Biochemist: The target is 2-C-methyl-D-erythritol 2,4-cyclodiphosphate synthase from an unclassified gammaproteobacterium.

Target sequence: MIFKINGTTVSNLRIGFGFDSHQIEKGDSMTLGGVEISCGYQIIAHSDGDVVTHAICDALLGASHLGDLGSFVPDDDSTKNLSSLVILKNVMTKITDLEMIVINIDSTFVGNIPRLEPHKSNMEHKLAEVININSDNISCKATTTDGMGPEGRNEGISAYATVLLEKIK

Starting minibinder: SLSPEENRALIGRLMARVRELAREAFEASGGRDVDTVKNAELTVRNAAEAAREKDFGYAKKLLQVFIRRQQ

This is the structural model for those sequences.
Amino acid sequence: MIFKINGTTVSNLRIGFGFDSHQIEKGDSMTLGGVEISCGYQIIAHSDGDVVTHAICDALLGASHLGDLGSFVPDDDSTKNLSSLVILKNVMTKITDLEMIVINIDSTFVGNIPRLEPHKSNMEHKLAEVININSDNISCKATTTDGMGPEGRNEGISAYATVLLEKIK
Amino acid sequence: SLSPEENRALIGRLMARVRELAREAFEASGGRDVDTVKNAELTVRNAAEAAREKDFGYAKKLLQVFIRRQQ
């Protein structure tokens, strides 16, 4: 069975799913979705540890069959302290070279800290700029674990992302 | 391969084509297709930024992908 939209086969659509997590500790700030948030905690990572941007990168790589984030950005001296928005730009360059575009992105941050609500719009705008889509097509959602597990004990944070791509030819 | 000057001229022509396609879509919809206009403006802005950074390949590809999708 073949789906059609306006007489076009929809087999040119591709879905991706991504995940990232990091430990946190007392500190000054975190970077999430490219936004620096002063929150009394910092992420323990070789990079900026931006789990939201990383999950989106992982989903983009999955949808485009370019592997996973760990393969794309090996953990070595050349990637130490690399901004996650730079990683995202590099992923988007590859996707654009494959003649794919992003249709929409849905992401969920999981953690007690920080309070993400005041920052969601800024995150969506920053990510949308790099991804080259309207910010209305990115959702940066947040939730907690109701006190359960590492996120509930302020030991770590996680993010999940889904993406929809279209291959133009 | 193209010189930087030749690349900027080609990118300028591609930007004009992107804007033309957005205008045509907007008019054909009776002024309702604001999304194509927004996407065109974003694409042109990102291509211009890429060209300023001498990333001419990415700038061209962004514009070409938009144009092919609209056609």

Structural biologist: Every structure and outcome here is a computed prediction, and none comes from an experiment.

Biochemist: The first step is Asn39→Arg, in the binder's second helix. What happens?

Structural biologist: Asn39 only grazes the target's Asn134. The replacement ranks higher and becomes the reference. Arg39 itself just brushes target Asn132 and Asn134, but binder Asp35 gains a hydrogen bond to Asn134, and binder Thr43 a backbone hydrogen bond with Asn132. The benefit may be indirect, with the helix settling better against this target loop.

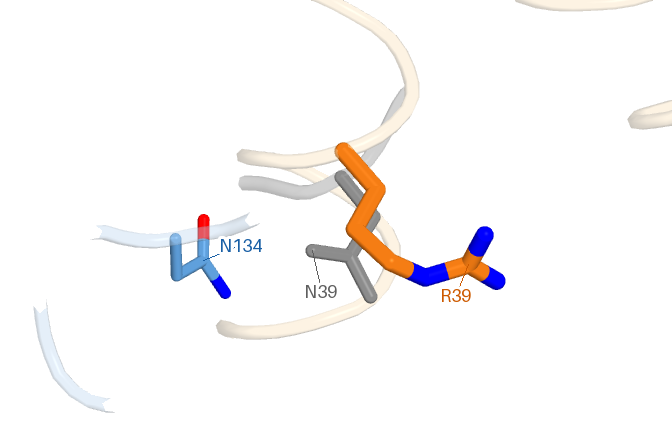
Asn39→Arg near target Asn134, with the old side chain gray, the new one orange and the target blue. The close-ups each come from a single predicted structure, whose polar contacts are dashed; a bond that most other predictions lack is treated as absent in the text.

Biochemist: What about Leu42→Met/Tyr58→Gln/Val65→Phe?

Structural biologist: Leu42, in helix two, rests against target Glu129, Asn132 and Ile133. In helix three, Tyr58 lies on target Lys89, Thr93 and Thr96, and Val65 touches Glu99. The combination is predicted to be very harmful. No reliable binding arrangement emerges, so there are no new contacts to read. Reshaping packing residues on both helices may spoil the fit, but I cannot single one out.

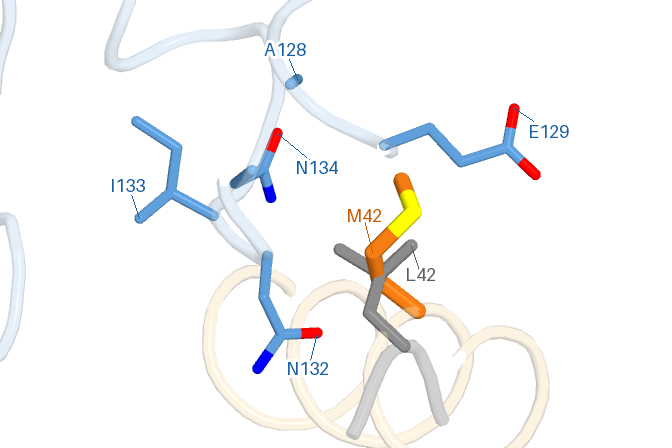
Leu42→Met beside target Ala128, Glu129, Asn132, Ile133 and Asn134.

Biochemist: And Leu62→Arg/Arg68→His/Arg69→Gln, all in helix three?

Structural biologist: Leu62 touches target Thr96. Arg68 forms a salt bridge with Glu99 and lies against the like-charged Lys169, while Arg69 covers Ile101 and Ile168 and pairs with Glu166. This variant ranks far lower. The binder shifts, with His68 hydrogen-bonding to target Glu166, Arg62 to Asn132, and Gln69 to the Asn132 backbone. These bonds apparently cannot make up for the lost salt bridges and for helix two's lost contacts with Asn134.

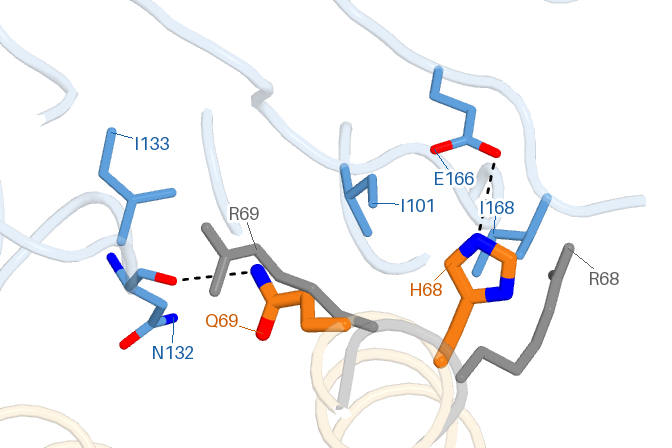
Arg68→His and Arg69→Gln near target Ile101, Asn132, Ile133, Glu166 and Ile168, with the old binder laid onto the new pose.

Biochemist: How does Lys38→Arg fare?

Structural biologist: Lys38, in helix two, leans on target Asn134. The replacement is predicted to be harmless, with no real gain, so the reference stays. Arg38 keeps that contact and adds a salt bridge to target Asp136. An exposed ion pair may earn little, since water already solvates both charges well.

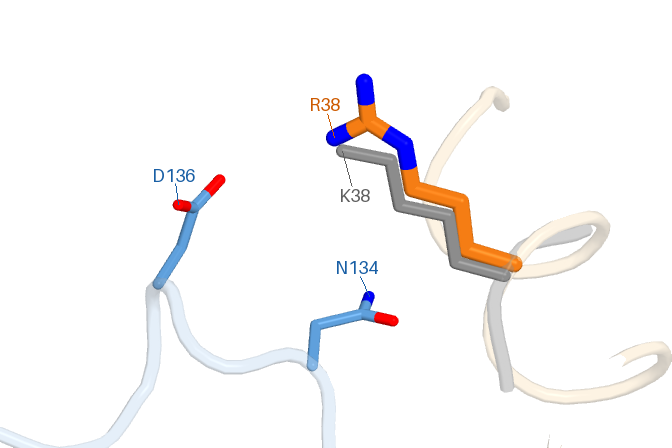
Lys38→Arg with target Asn134 and Asp136.

Biochemist: What does Leu42→Lys/Arg45→Ile/Asn46→Asp do?

Structural biologist: These helix-two residues all meet target Glu129. Leu42 sits against it and against Asn132 and Ile133, Arg45 pairs with its charge, and Asn46 hydrogen-bonds to its backbone and to Asn132. Together the replacements are expected to reduce affinity sharply, and the complex has no dependable pose. Plausibly, lysine puts a charge where a nonpolar group fits, isoleucine forfeits the salt bridge, and aspartate brings an acid near Glu129 while giving up a hydrogen-bond donor. Their shares cannot be separated.

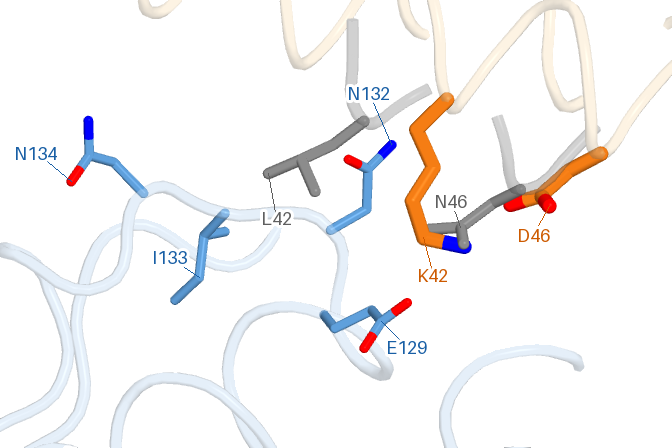
Leu42→Lys and Asn46→Asp near target Glu129, Asn132, Ile133 and Asn134.

Biochemist: Next is Tyr58→Phe, which removes a hydroxyl.

Structural biologist: Tyr58 spans Lys89, Thr93 and Thr96 on a target helix. The variant ranks about level with the reference and is not kept. Phe58 stays on the threonines but loses Lys89, which suggests that the hydroxyl and the lysine contact are dispensable.

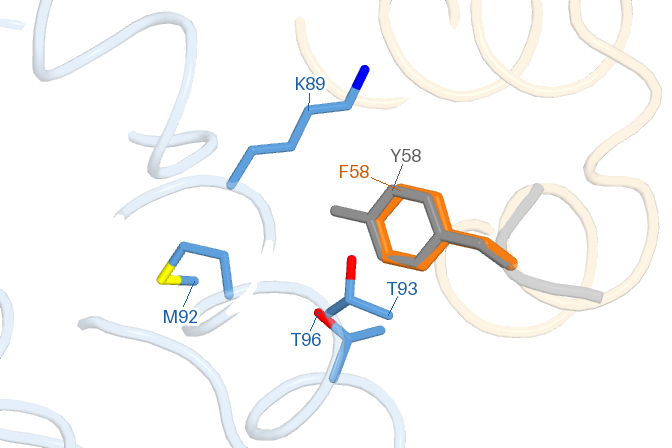
Tyr58→Phe against target Lys89, Met92, Thr93 and Thr96.

Biochemist: And the same replacement within Gly12→Glu/Arg39→Leu/Tyr58→Phe?

Structural biologist: Gly12, in helix one, has no lasting target contact. Arg39 skims target Asn132 and Asn134, and Tyr58 sits as before. This set is expected to enhance affinity, and all three replacements enter the reference. Leu39 nestles against target Ile133 and has a backbone hydrogen bond with Asn134, Phe58 holds the threonines, and binder Leu62 gains contact with Asn132. The hydrogen bonds gained in the first step go, as does Lys38's packing against Asn134, and binder Asp35 now sits near the like-charged Asp136.

Since Phe58 alone is neutral, the nonpolar pairing of Leu39 with Ile133 is an attractive explanation. But Glu12 could stabilize its helix without touching the target, and neither is tested alone.

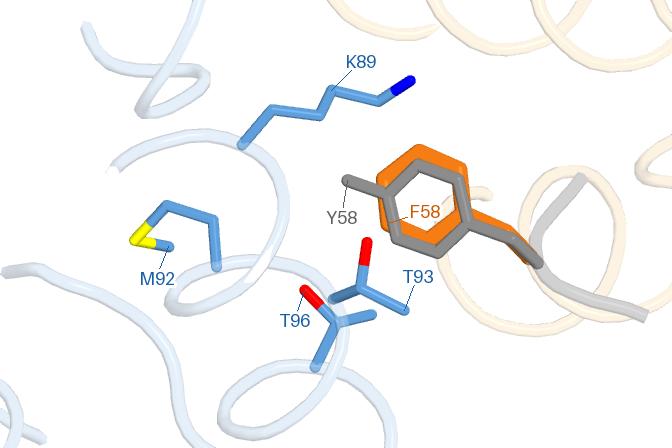
Tyr58→Phe, one of this step's replacements, with target Lys89, Met92, Thr93 and Thr96.

Biochemist: What if that position becomes aliphatic, with Phe58→Leu?

Structural biologist: Phe58 covers target Thr93 and Thr96. Leucine there is predicted to be harmful. It reaches only Thr96, and the binder also loses Arg45's salt bridge to Glu129 and Leu62's contact with Asn132. As tyrosine and phenylalanine both serve, a broad ring probably helps seat the binder.

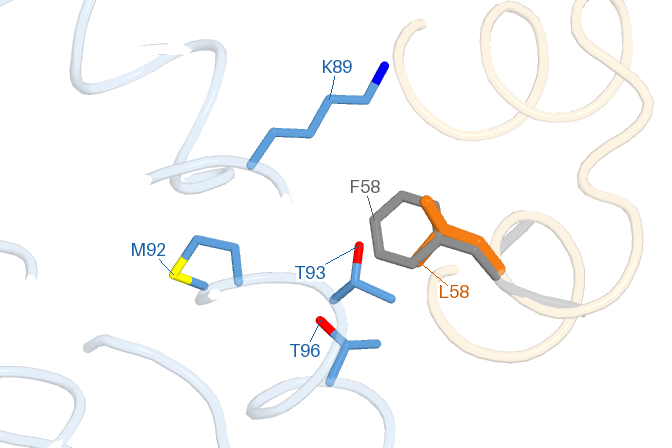
Phe58→Leu beside target Lys89, Met92, Thr93 and Thr96.

Biochemist: How about Gln71→Met, at the binder's C-terminus?

Structural biologist: Gln71 makes no consistent contact with the target, and the ranking is essentially unchanged. Met71 finds no partner either, so its nonpolar side chain presumably has nothing to bury itself against.

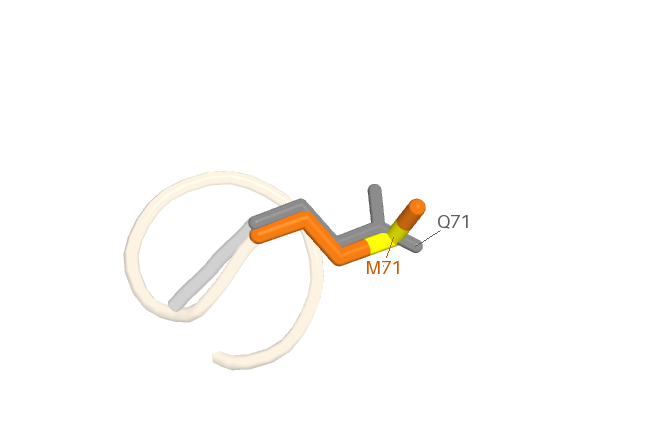
Gln71→Met, with no target residue close enough to be drawn.

Biochemist: What comes of Arg69→Ile?

Structural biologist: Arg69 lies across target Ile101 and Ile168 and pairs with Glu166. Isoleucine ranks lower. It still touches both target isoleucines but cannot form the salt bridge. Binder Val65 also leaves Glu99, and a new pairing of binder Glu49 with target Lys89 does not compensate. Arginine seems to suit this site by offering both a hydrocarbon stem and a charged tip.

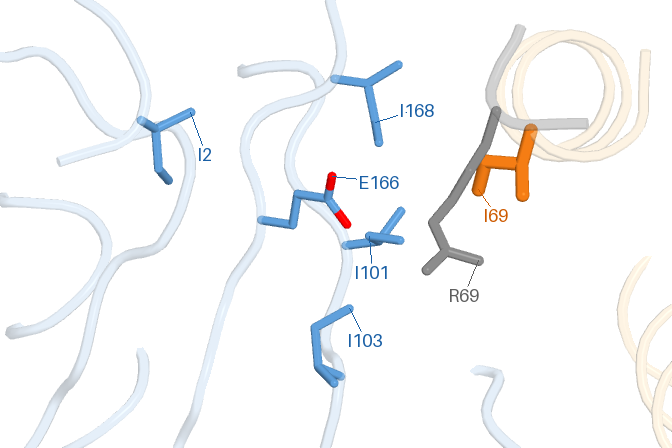
Arg69→Ile among target Ile2, Ile101, Ile103, Glu166 and Ile168.

Biochemist: And Lys61→His, in helix three?

Structural biologist: Lys61 runs along target Thr96 and forms a salt bridge with Glu99. The replacement is expected to reduce affinity greatly. His61 keeps Thr96 but loses the bridge, while binder Val65 moves from Glu99 to Ile101 and Arg69 loses Ile168. Histidine is shorter and mostly uncharged at neutral pH, so it probably cannot anchor the helix to Glu99.

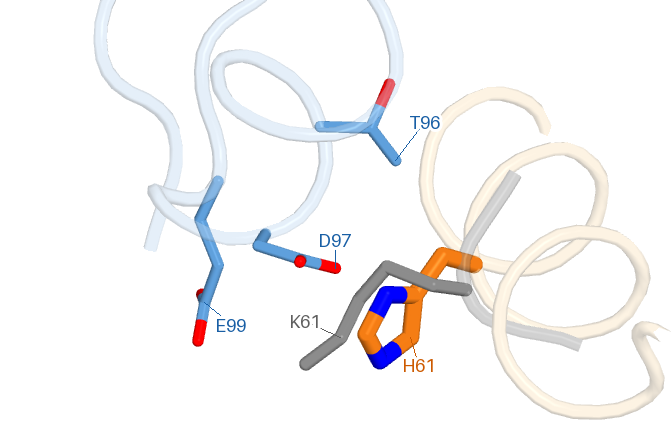
Lys61→His with target Thr96, Asp97 and Glu99.

Biochemist: What about Arg68→Val, farther along that helix?

Structural biologist: Arg68 also pairs with target Glu99. Valine is predicted to be harmless, though no better, and the reference stands. Val68 gives up the bridge and touches target Ile168. That contact may offset the loss, or Lys61 may be partner enough for Glu99. Salt bridges to the same residue need not be equally valuable.

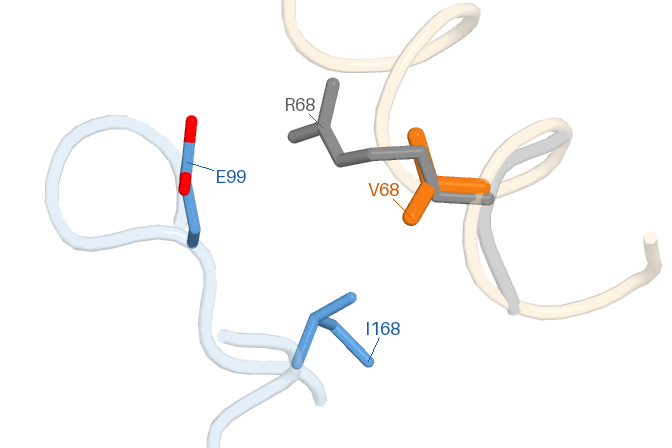
Arg68→Val near target Glu99 and Ile168.

Biochemist: Then there is Ala16→Gly/Lys38→Arg/Gln70→Arg.

Structural biologist: Ala16 in helix one and Gln70 in helix three have no persistent target contacts, and Lys38 now only brushes target Asn134. The variant ranks about the same and is set aside. Gly16 and Arg70 find no steady partners, and Arg38 merely skims Asn134 and Asp136, consistent with its earlier lack of effect.

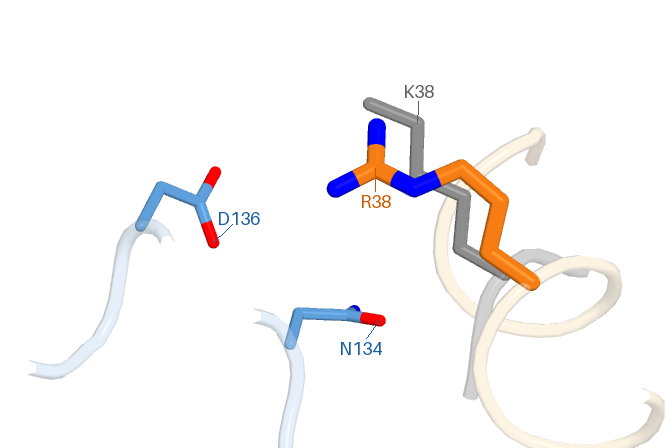
Lys38→Arg, one of this step's replacements, near target Asn134 and Asp136.

Biochemist: What does Asp35→Ala do?

Structural biologist: Asp35, in helix two, has a backbone hydrogen bond with target Asn134 and sits close to the negative Asp136. Expected affinity hardly moves, so Asp35 stays. Alanine keeps the hydrogen bond and removes the like-charge pairing, which suggests that any repulsion there is mild.

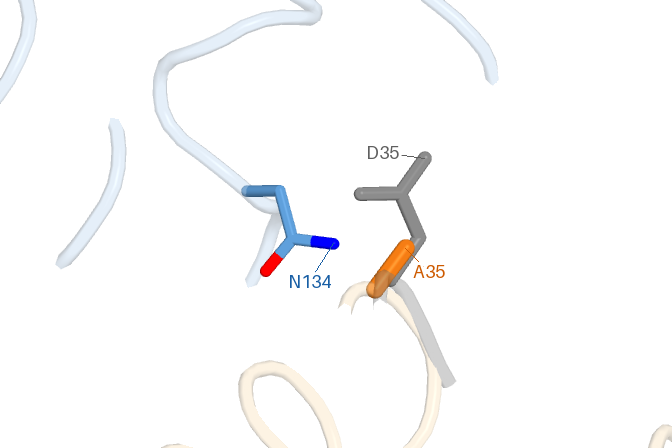
Asp35→Ala beside target Asn134.

Biochemist: And the charge reversal Arg23→Glu?

Structural biologist: Arg23 is in helix one, with no steady hold on the target. The reversal is predicted to be harmless but brings no advantage. Glu23 also stays clear of the target, which probably explains the indifference.

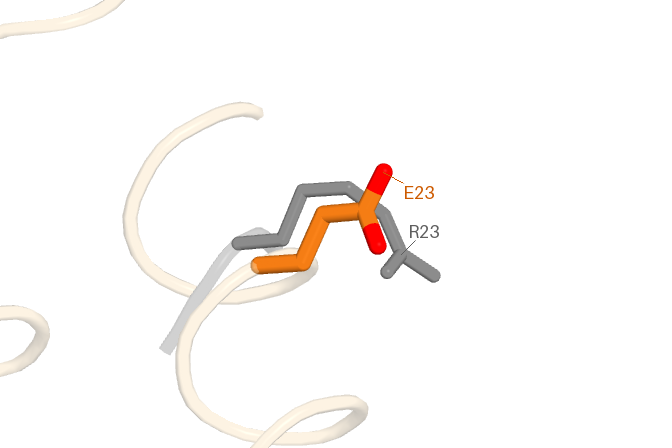
Arg23→Glu, with no target residue near enough to be shown.

Biochemist: How does Lys38→Phe/Leu39→Tyr/Leu62→Glu turn out?

Structural biologist: Lys38 grazes target Asn134, Leu39 meets Ile133 and has its backbone bond with Asn134, and Leu62 rests on Asn132. The variant ranks far lower, with no trustworthy placement on the target. The rings may crowd this loop, or glutamate may be costly to bury at position 62. Both are inferences, since the replacements come together.

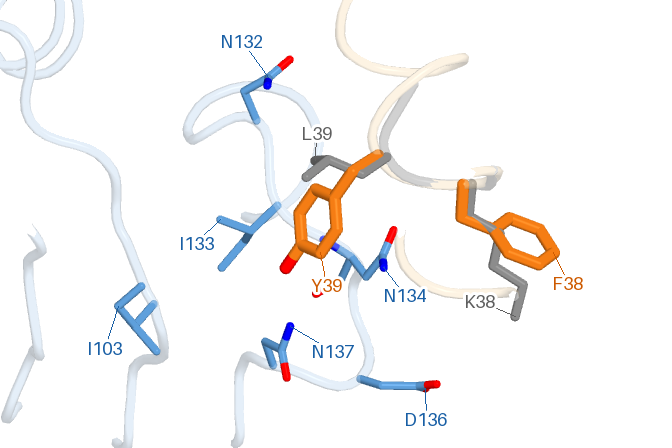
Lys38→Phe and Leu39→Tyr near target Ile103, Asn132, Ile133, Asn134, Asp136 and Asn137, with the variant laid onto the earlier design's pose.

Biochemist: Which design is best overall?

Structural biologist: The one carrying Gly12→Glu/Asn39→Leu/Tyr58→Phe relative to the start. It ranks far higher than the starting design, and its interface is confidently predicted.

Final sequence: SLSPEENRALIERLMARVRELAREAFEASGGRDVDTVKLAELTVRNAAEAAREKDFGFAKKLLQVFIRRQQ

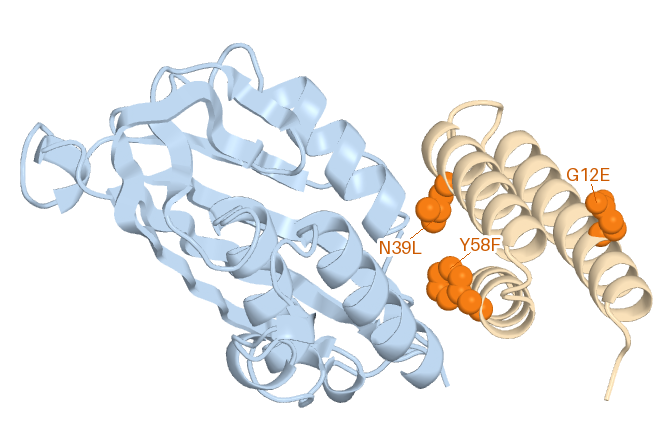
The whole final complex, with the target pale blue, the binder pale orange and the side chains that differ from the start as orange spheres.

Biochemist: So what does this target want from a binder?

Structural biologist: The predictions favor a grip by two helices. In the binder's helix two, Leu39 and Leu42 supply nonpolar packing against target Ile133, Thr43 and Asn46 hydrogen-bond to Asn132, and Arg45 pairs with Glu129. The evidence for this patch comes largely from contacts and combined replacements, so individual requirements are less certain.

The case is clearer in helix three. The predictions favor an aromatic ring at 58 over target Thr93 and Thr96, a long positive side chain at 61 for Glu99, and arginine at 69 to cover Ile101 and Ile168 while reaching Glu166. Leu62 and Val65 fill in between.

They argue against losing the ring at 58 or the charge at 61 or 69, and against combinations that add charge at 42 or 62 or rings at 38 and 39. Positions 16, 23, 35, 68, 70 and 71 tolerate the replacements tried, as 38 tolerates arginine, but none of these brings a predicted gain.